Biochemist: The target is bacterial large ribosomal subunit protein uL23: MKDPRTIILKPVISEKAMMLKEKNNQVTFWVAPDANKIEIKKAVETLFDVKVEKVQTIRVKGKPKRMGRFEGRRPLRKKAIVRLAPGHNIEIFEAV

The starting nanobody, numbered sequentially along its chain, is: QVQLQESGGGLVQPGGSLRLSCAASGFTFSKYVMSWVRQAPGEGREWVSDIAGRTGSTFYADSVKGRFTIARDNVKNTLYLLMDSLKSDDTAVYYCARLSIKITADWDYIDHWGQGTQVTVSS

Predicted structure:
């Protein structure tokens, strides 16, 4: 498989993401834009020693970038919402 | 204090085999995902293999799959890499690494590294 560290980039830490974790045992990550659900599942399982039930992906358009009179965008980003099997957890800490 | 010490590197001929060991101390070894990462001369670090602590699941880079076997002994607190069918491209310093189990906005996947052991495959 690809290096899982190139697939799972960083956690999404937001009020919505933390609520999903508390209510649904769902953890949200920024992932490589070209990663598919199978690759994401395997990467989470190897990095965090958990079992994954389901992966959902969300494509996020990059921020607008203005170059003079022309508008462009930064590359697409991808989020993954990962539901963990019962009895499995990934601890996510806010800063500090 | 977390300590990781690799051993078992050396000079080997193409097609040969080696077993690397990594002695772990100062932490609950069985709780952590352990990793082998290598660095060839003049190159960046390349992930080789992971082994989960709880599940024992193993994962391999495509470049080593079918040739390398990662294993762990949670009684002896030792990580292993069994390398078979070695090629010149496998020449590198091999590092034992511990994955972080605590995630923050600025987390690094690997929170501790060993000193490395040299593997040289030459004809």
């Amino acid at each position: 498989m690809k290096d899982p560290r190139t697939i799972i980039l960083k956690p999404v830490i937001s009020e919505k993401a933390m609520m999903l974790k508390e209510k649904n045992n769902q953890v949200t990550f920024w992932v490589a834009p070209d990663a598919n659900k199978i690759e994401i599942k395997k990467a989470v399982e190897t990095l965090f020693d958990v079992k994954v039930e389901k992966v959902q992906t969300i494509r996020v358009k990059g921020k607008p970038k203005r170059m003079g009179r022309f508008e462009g965008r930064r590359p697409l980003r991808k989020k993954a919402i990962v539901r963990l099997a019962p009895g499995h957890n990934i601890e996510i800490f806010e800063a500090v | 204090q977390v300590q990781l010490q690799e051993s078992g590197g050396g000079l080997v001929q193409p097609g040969g085999s080696l077993r690397l060991s990594c002695a772990a101390s100062g932490f609950t070894f069985s709780k952590y995902v352990m990793s082998w990462v290598r660095q060839a001369p003049g190159e960046g670090r390349e992930w080789v293999s992971d082994i989960a602590g709880r599940t024992g699941s193993t994962f391999y880079a495509d470049s080593v799959k079918g040739r390398f076997t990662i294993a762990r002994d949670n009684v002896k607190n030792t990580l292993y890499l069994l390398m078979d069918s070695l090629k010149s491209d496998d020449t590198a310093v091999y590092y034992c690494a511990r994955l972080s189990i605590k995630i923050t906005a600025d987390w690094d996947y690997i929170d501790h590294w060993g000193q490395g052991t040299q593997v040289t495959v030459s004809s």

Structural biologist: Every structure and outcome here comes from computational prediction rather than measurement.

Biochemist: Does the binder variant with asparagine in place of Thr55 and phenylalanine in place of Thr104 weaken or strengthen the association?

Structural biologist: It is predicted to weaken it greatly. In CDR2, Thr55 hydrogen-bonds to target Asp49 through both backbone and side chain, while Thr104 in CDR3 only grazes target Pro11, Ile13 and Phe93. The variant cannot be placed reliably, so disturbed hydrogen bonds and crowding by the ring are only possibilities. The starting design remains the parent.

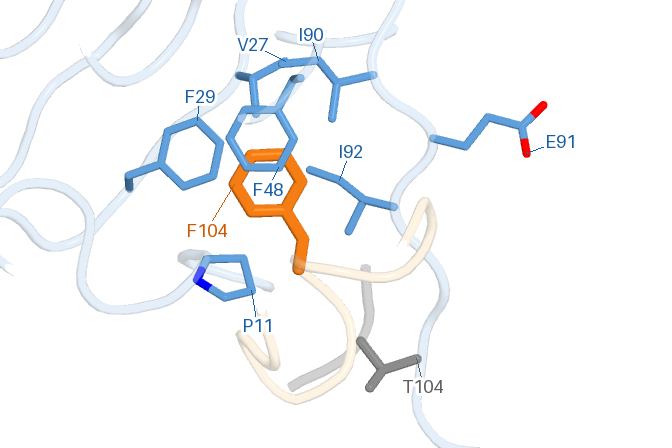
Phenylalanine (orange) in place of binder Thr104 (gray), overlaid on the parent's pose, with target residues including Pro11, Phe48 and Ile92 in blue. In every panel, a dashed line is a polar contact in that particular model; a bond that most other predictions lack is treated as absent in the text.

Biochemist: True or false: leucine in place of Val33, with isoleucine in place of Thr104, would cost some binding.

Structural biologist: True, much of the predicted binding is lost. Val33 in CDR1 rests against target Asp49, where leucine may be too long, but no dependable complex emerges to show this. Both variants so far also put a larger hydrophobic group at binder position 104, though neither isolates it.

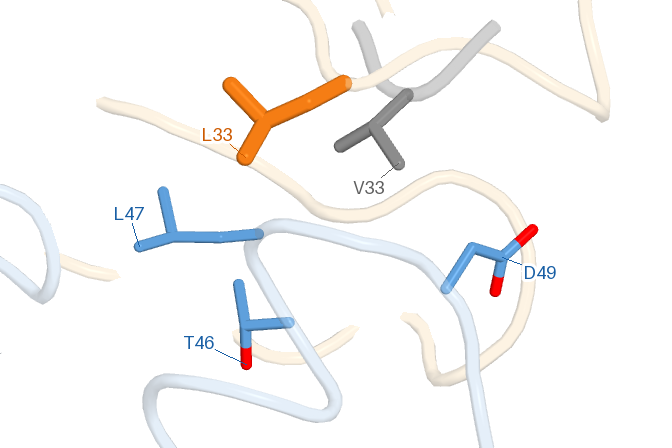
Leucine in place of binder Val33, with target Thr46, Leu47 and Asp49.

Biochemist: Is the variant with isoleucine in place of Arg54 and phenylalanine in place of Tyr109 predicted to bind more strongly?

Structural biologist: Yes, it is predicted to, and it becomes the parent. In CDR2, Ile54 gives up arginine's hydrogen bonds to target Gly87 and His88 but keeps the backbone bond to target Asp49. Both it and binder Thr55 now pack against that aspartate. In CDR3, Phe109 still lies against target Arg5 and Leu47, without tyrosine's bond to the Ile8 backbone. Closer packing may outweigh the lost bonds, but neither replacement can be credited alone.

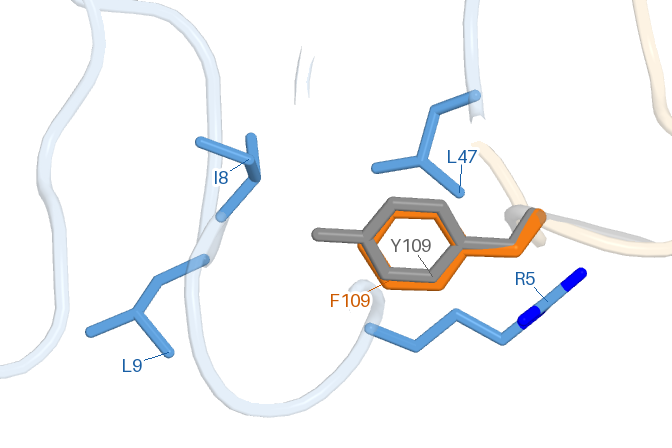
Phenylalanine in place of binder Tyr109, with target Arg5, Ile8, Leu9 and Leu47.

Biochemist: What is your verdict on methionine in place of Leu99: a help, a hindrance or neither?

Structural biologist: A hindrance to predicted binding. This CDR3 position keeps its contact with target Leu47 and now reaches Arg5, which also gains a hydrogen bond from binder Ser35. However, binder Thr55 and Phe59 lose their packing against target Asp49 and Glu45, respectively. The longer, unbranched side chain may shift how CDR2 sits.

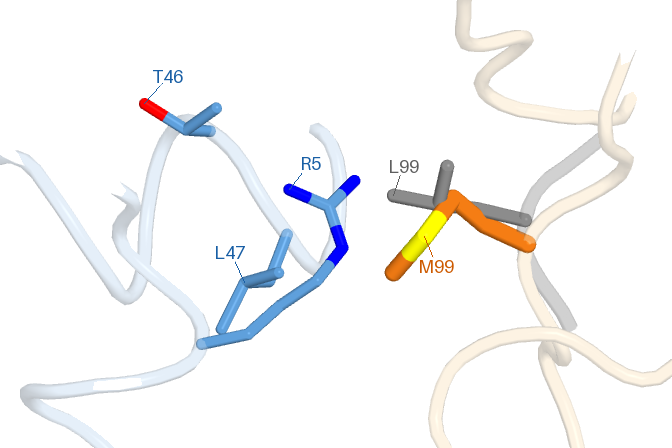
Methionine in place of binder Leu99, with target Arg5, Thr46 and Leu47.

Biochemist: With phenylalanine in place of Asp50 and leucine in place of Ile110, how well does the binder bind?

Structural biologist: Far less well, by prediction, with no trustworthy arrangement of the pair. The parent's Asp50, in CDR2, forms a salt bridge with target Arg5 and touches Thr46, while its Ile110, in CDR3, merely brushes that arginine. Phenylalanine cannot supply the negative charge, a plausible cause that this double replacement cannot establish.

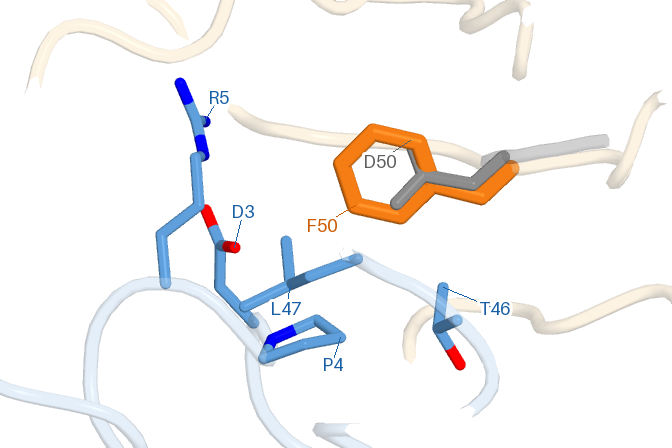
Phenylalanine in place of binder Asp50, with target Asp3, Pro4, Arg5, Thr46 and Leu47.

Biochemist: Does leucine in place of Ala52, with arginine in place of Lys102, weaken or strengthen the association?

Structural biologist: It weakens the modelled association. Arg102 in CDR3 meets target Phe93 just as lysine does. Leu52 in CDR2 adds target Thr46 to alanine's contact with Asp49, but binder Thr55 loses its hydrogen bonds and packing with that aspartate. I infer that the extra bulk pushes the loop away.

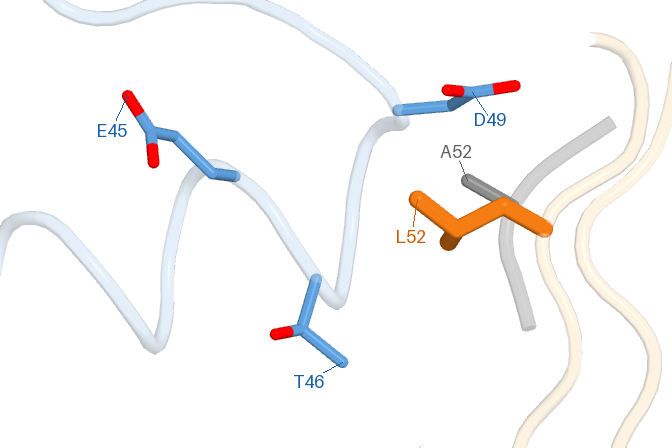
Leucine in place of binder Ala52, with target Glu45, Thr46 and Asp49.

Biochemist: True or false: tyrosine in place of Asp50 would cost some binding.

Structural biologist: True, predicted binding falls. Tyrosine hydrogen-bonds to target Asp3 and Arg5 and lies against Pro4 and Thr46, but the salt bridge is gone. In the binder's framework, Trp47 and Tyr60 also lose contacts with target Met1. Both aromatic replacements are consistent with this position preferring a small acidic side chain.

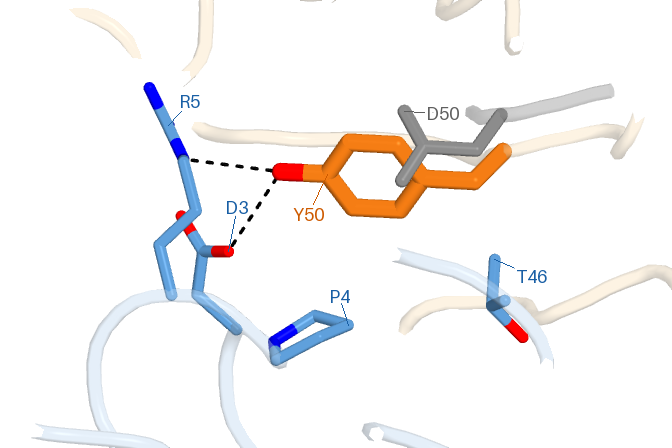
Tyrosine in place of binder Asp50, with target Asp3, Pro4, Arg5 and Thr46.

Biochemist: Is the variant with lysine in place of Gly53 and leucine in place of Lys102 predicted to bind more strongly?

Structural biologist: No, it is expected to bind more weakly. Leu102 still touches target Phe93, and Lys53 keeps the backbone bond to target Asp49 while adding packing. Yet that aspartate loses its packing with binder Val33 and Ile54 and its bond to the Thr55 backbone. Glycine may let CDR2 wrap around it more closely.

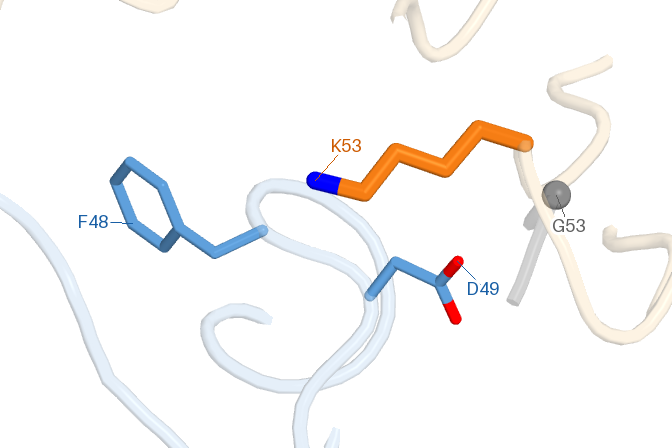
Lysine in place of binder Gly53, with target Phe48 and Asp49.

Biochemist: Is isoleucine in place of Val33, with leucine in place of Phe109, a help, a hindrance or neither?

Structural biologist: A hindrance, as computed. Ile33 reaches target Leu47 and Phe48 as well as Asp49, and Leu109 retains the contacts with target Arg5 and Leu47. Meanwhile, binder Ile54 and Phe59 stop packing against target Asp49 and Glu45, respectively. Either crowding in CDR1 or the missing aromatic ring could be responsible.

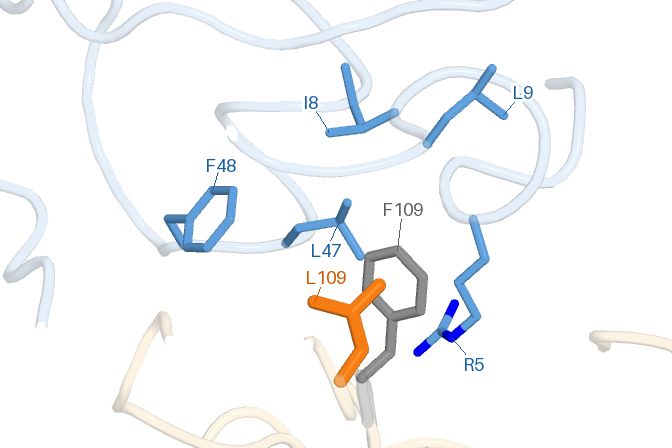
Leucine in place of binder Phe109, with target Arg5, Ile8, Leu9, Leu47 and Phe48.

Biochemist: With glutamate in place of Phe109, how well does it bind?

Structural biologist: Much less well, the prediction suggests, and no binding position is convincing. The parent's ring covers target Arg5 and Leu47. Glutamate might seem a natural partner for arginine, but it probably sacrifices that broad packing and puts a charge against leucine.

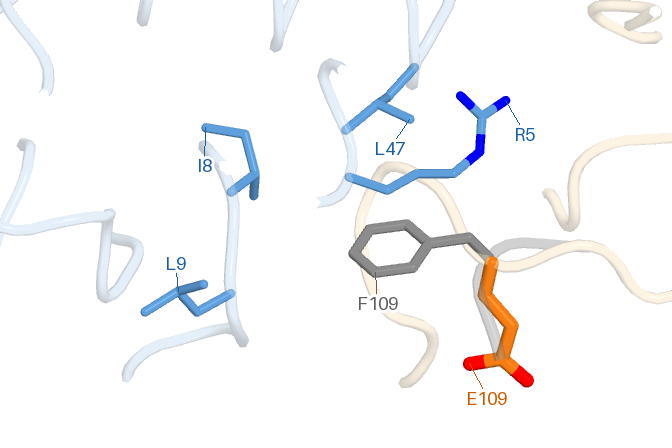
Glutamate in place of binder Phe109, overlaid on the parent's pose, with target Arg5, Ile8, Leu9 and Leu47.

Biochemist: Does valine in place of Ile103, with leucine in place of Ile110, weaken or strengthen the association?

Structural biologist: It weakens the predicted association. In CDR3, Val103 preserves isoleucine's packing against target Phe48 and Ile92 and its backbone bond with Phe93, and adds Pro11. Binder Leu110 makes fuller contact with target Arg5. These contacts do not explain the loss.

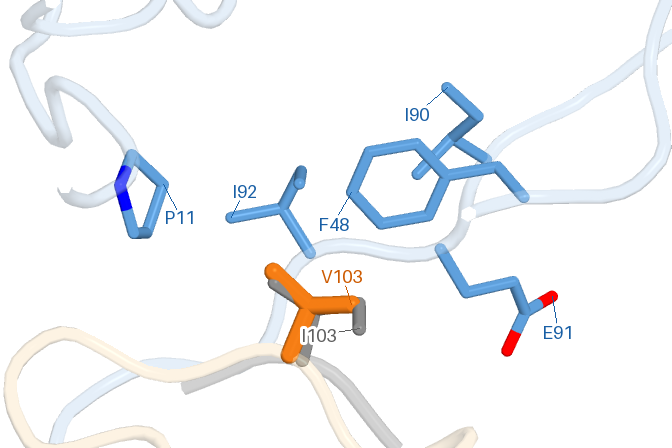
Valine in place of binder Ile103, with target Pro11, Phe48, Ile90, Glu91 and Ile92.

Biochemist: True or false: histidine in place of Ala52, with glutamine in place of Ile110, would cost some binding.

Structural biologist: True, and the predicted loss is large. His52 hydrogen-bonds to target Asp49 and the backbone of Glu45 and Thr46, while binder Gln110 settles against target Arg5. But the aspartate loses its backbone bonds from binder Gly53 and Ile54, and its packing with Val33. As with leucine, a larger residue at 52 seems to gain contacts at its neighbours' expense.

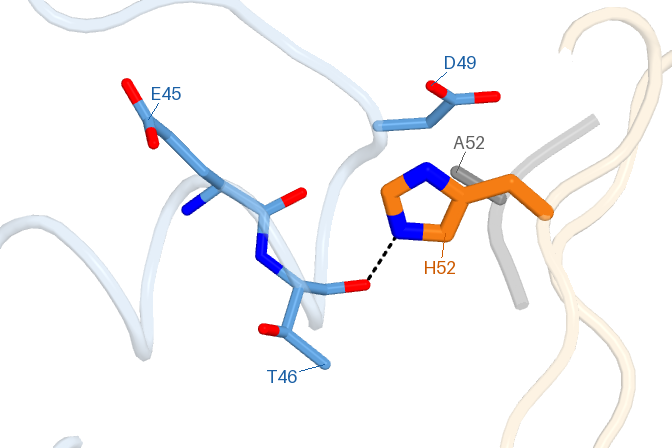
Histidine in place of binder Ala52, with target Glu45, Thr46 and Asp49.

Biochemist: Is the variant with lysine in place of Ile101 and tyrosine in place of Phe109 predicted to bind more strongly?

Structural biologist: Yes, modelled binding improves, making this the parent. In CDR3, Ile101 has no consistent target contact, whereas lysine lightly touches target Glu91 and Phe93, perhaps drawn by the glutamate's charge. Tyr109 keeps the ring's packing and adds hydrogen bonds to the target backbone at Arg5, Ile8 and Leu9. Either replacement, or both, could supply the gain.

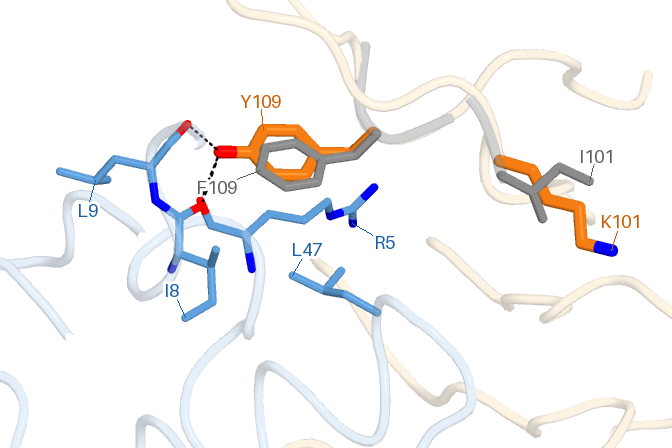
Tyrosine in place of binder Phe109 and lysine in place of Ile101, with target Arg5, Ile8, Leu9 and Leu47.

Biochemist: Your verdict on glutamine in place of Phe59: help, hindrance or neither?

Structural biologist: A help to predicted binding, so it is carried forward. At the end of CDR2, glutamine keeps the contacts with target Met1, Lys42 and Thr46 but leaves Glu45. Binder Ser57 switches its hydrogen bond from target Lys51 to Thr46, while binder Asp50 and Tyr109 lose bonds to target Thr46 and Arg5, respectively. A flexible polar side chain may suit this polar helix surface better than a ring.

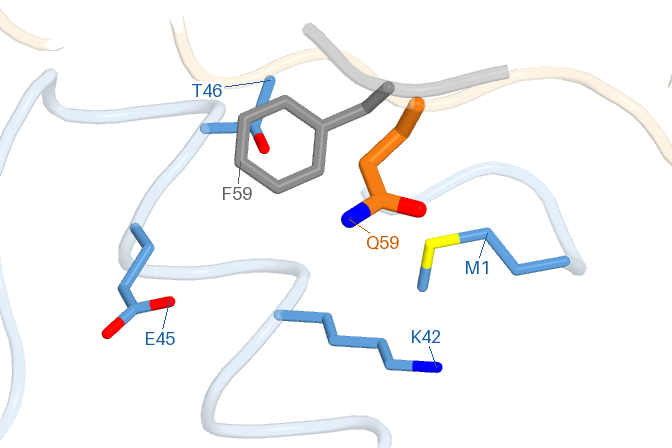
Glutamine in place of binder Phe59, with target Met1, Lys42, Glu45 and Thr46.

Biochemist: With phenylalanine in place of Gln59 and phenylalanine in place of Trp107, how well does it bind?

Structural biologist: Far less well than the parent, by prediction. Phe59 returns to target Glu45, and target Thr46 again bonds to binder Asp50 instead of Ser57. In CDR3, Trp107 spans target Lys10, Pro11 and Phe48, whereas the smaller ring meets only Phe48. Undoing the previous replacement probably contributes, but this pair leaves the role of position 107 open.

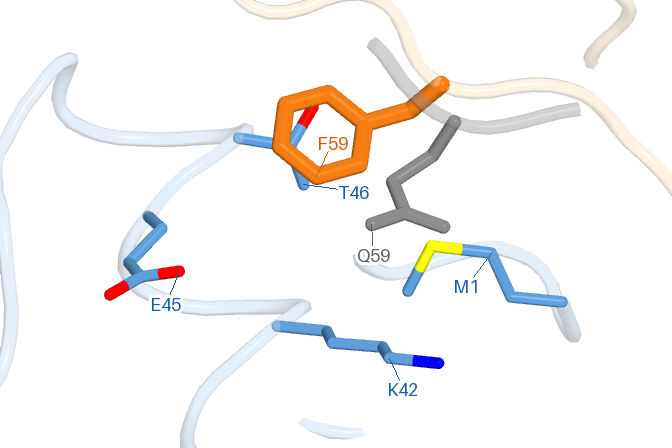
Phenylalanine in place of binder Gln59, with target Met1, Lys42, Glu45 and Thr46.

Biochemist: Does phenylalanine in place of Trp107, on its own, weaken or strengthen the association?

Structural biologist: It strengthens the predicted association and is kept. Phe107 now rests on target Pro11 alone, while binder Tyr109 picks up target Phe48. Binder Ser57 gains packing against target Thr46, although binder Thr104 loses it with target Phe93. The smaller ring may let its neighbours settle better. The preceding loss therefore seems to come from Phe59, or from the two phenylalanines together.

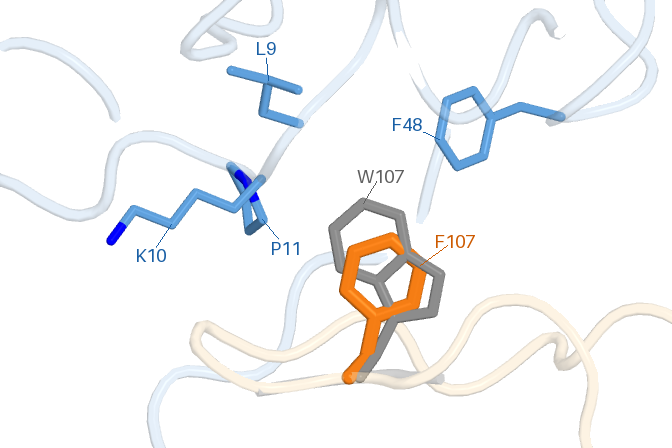
Phenylalanine in place of binder Trp107, with target Leu9, Lys10, Pro11 and Phe48.

Biochemist: Which design is best overall?

Structural biologist: That last variant, which has a confidently modelled interface and is predicted to bind far better than the start. It carries Ile54, Gln59, Lys101 and Phe107, with Tyr109 restored: QVQLQESGGGLVQPGGSLRLSCAASGFTFSKYVMSWVRQAPGEGREWVSDIAGITGSTQYADSVKGRFTIARDNVKNTLYLLMDSLKSDDTAVYYCARLSKKITADFDYIDHWGQGTQVTVSS

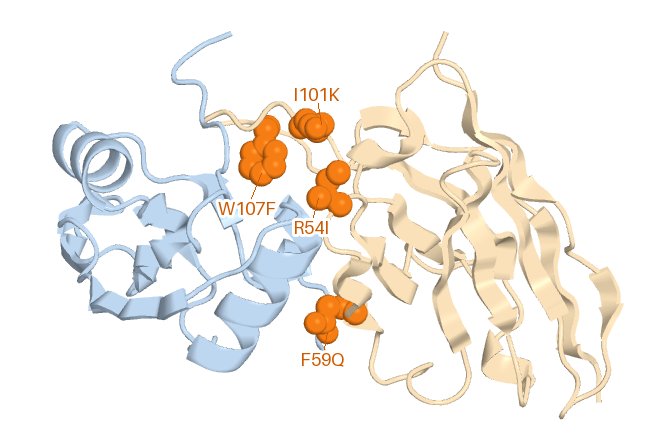
The final complex, with the target pale blue, the binder pale orange and side chains that differ from the start as orange spheres.

Biochemist: What does this target want from a binder?

Structural biologist: The predictions favor a close fit around target Asp49, with compact Val33, Ala52 and Gly53 in the binder, backbone hydrogen bonds from positions 53 to 55, and Thr55's hydroxyl. They also favor acidic Asp50 opposite target Arg5, and polar Ser57 and Gln59 beside target Thr46. The binder's framework residues Trp47, Tyr60 and Asp62 hold the target's amino terminus.

In CDR3, they favor branched hydrophobic Leu99 against target Arg5 and Leu47, and Ile103 against target Pro11, Phe48 and Ile92. Rings suit binder positions 107 and 109: phenylalanine at the first when Gln59 is present, and tyrosine at the second, where it both packs and bonds to the target backbone.

They argue against a negative charge at binder position 109, methionine at 99 and rings at 50 or 59. Extra bulk at 33, 52, 53 or 104 also looks unfavorable, though that evidence comes only from paired replacements. Above all, they disfavor new contacts that come at the cost of existing ones around target Asp49.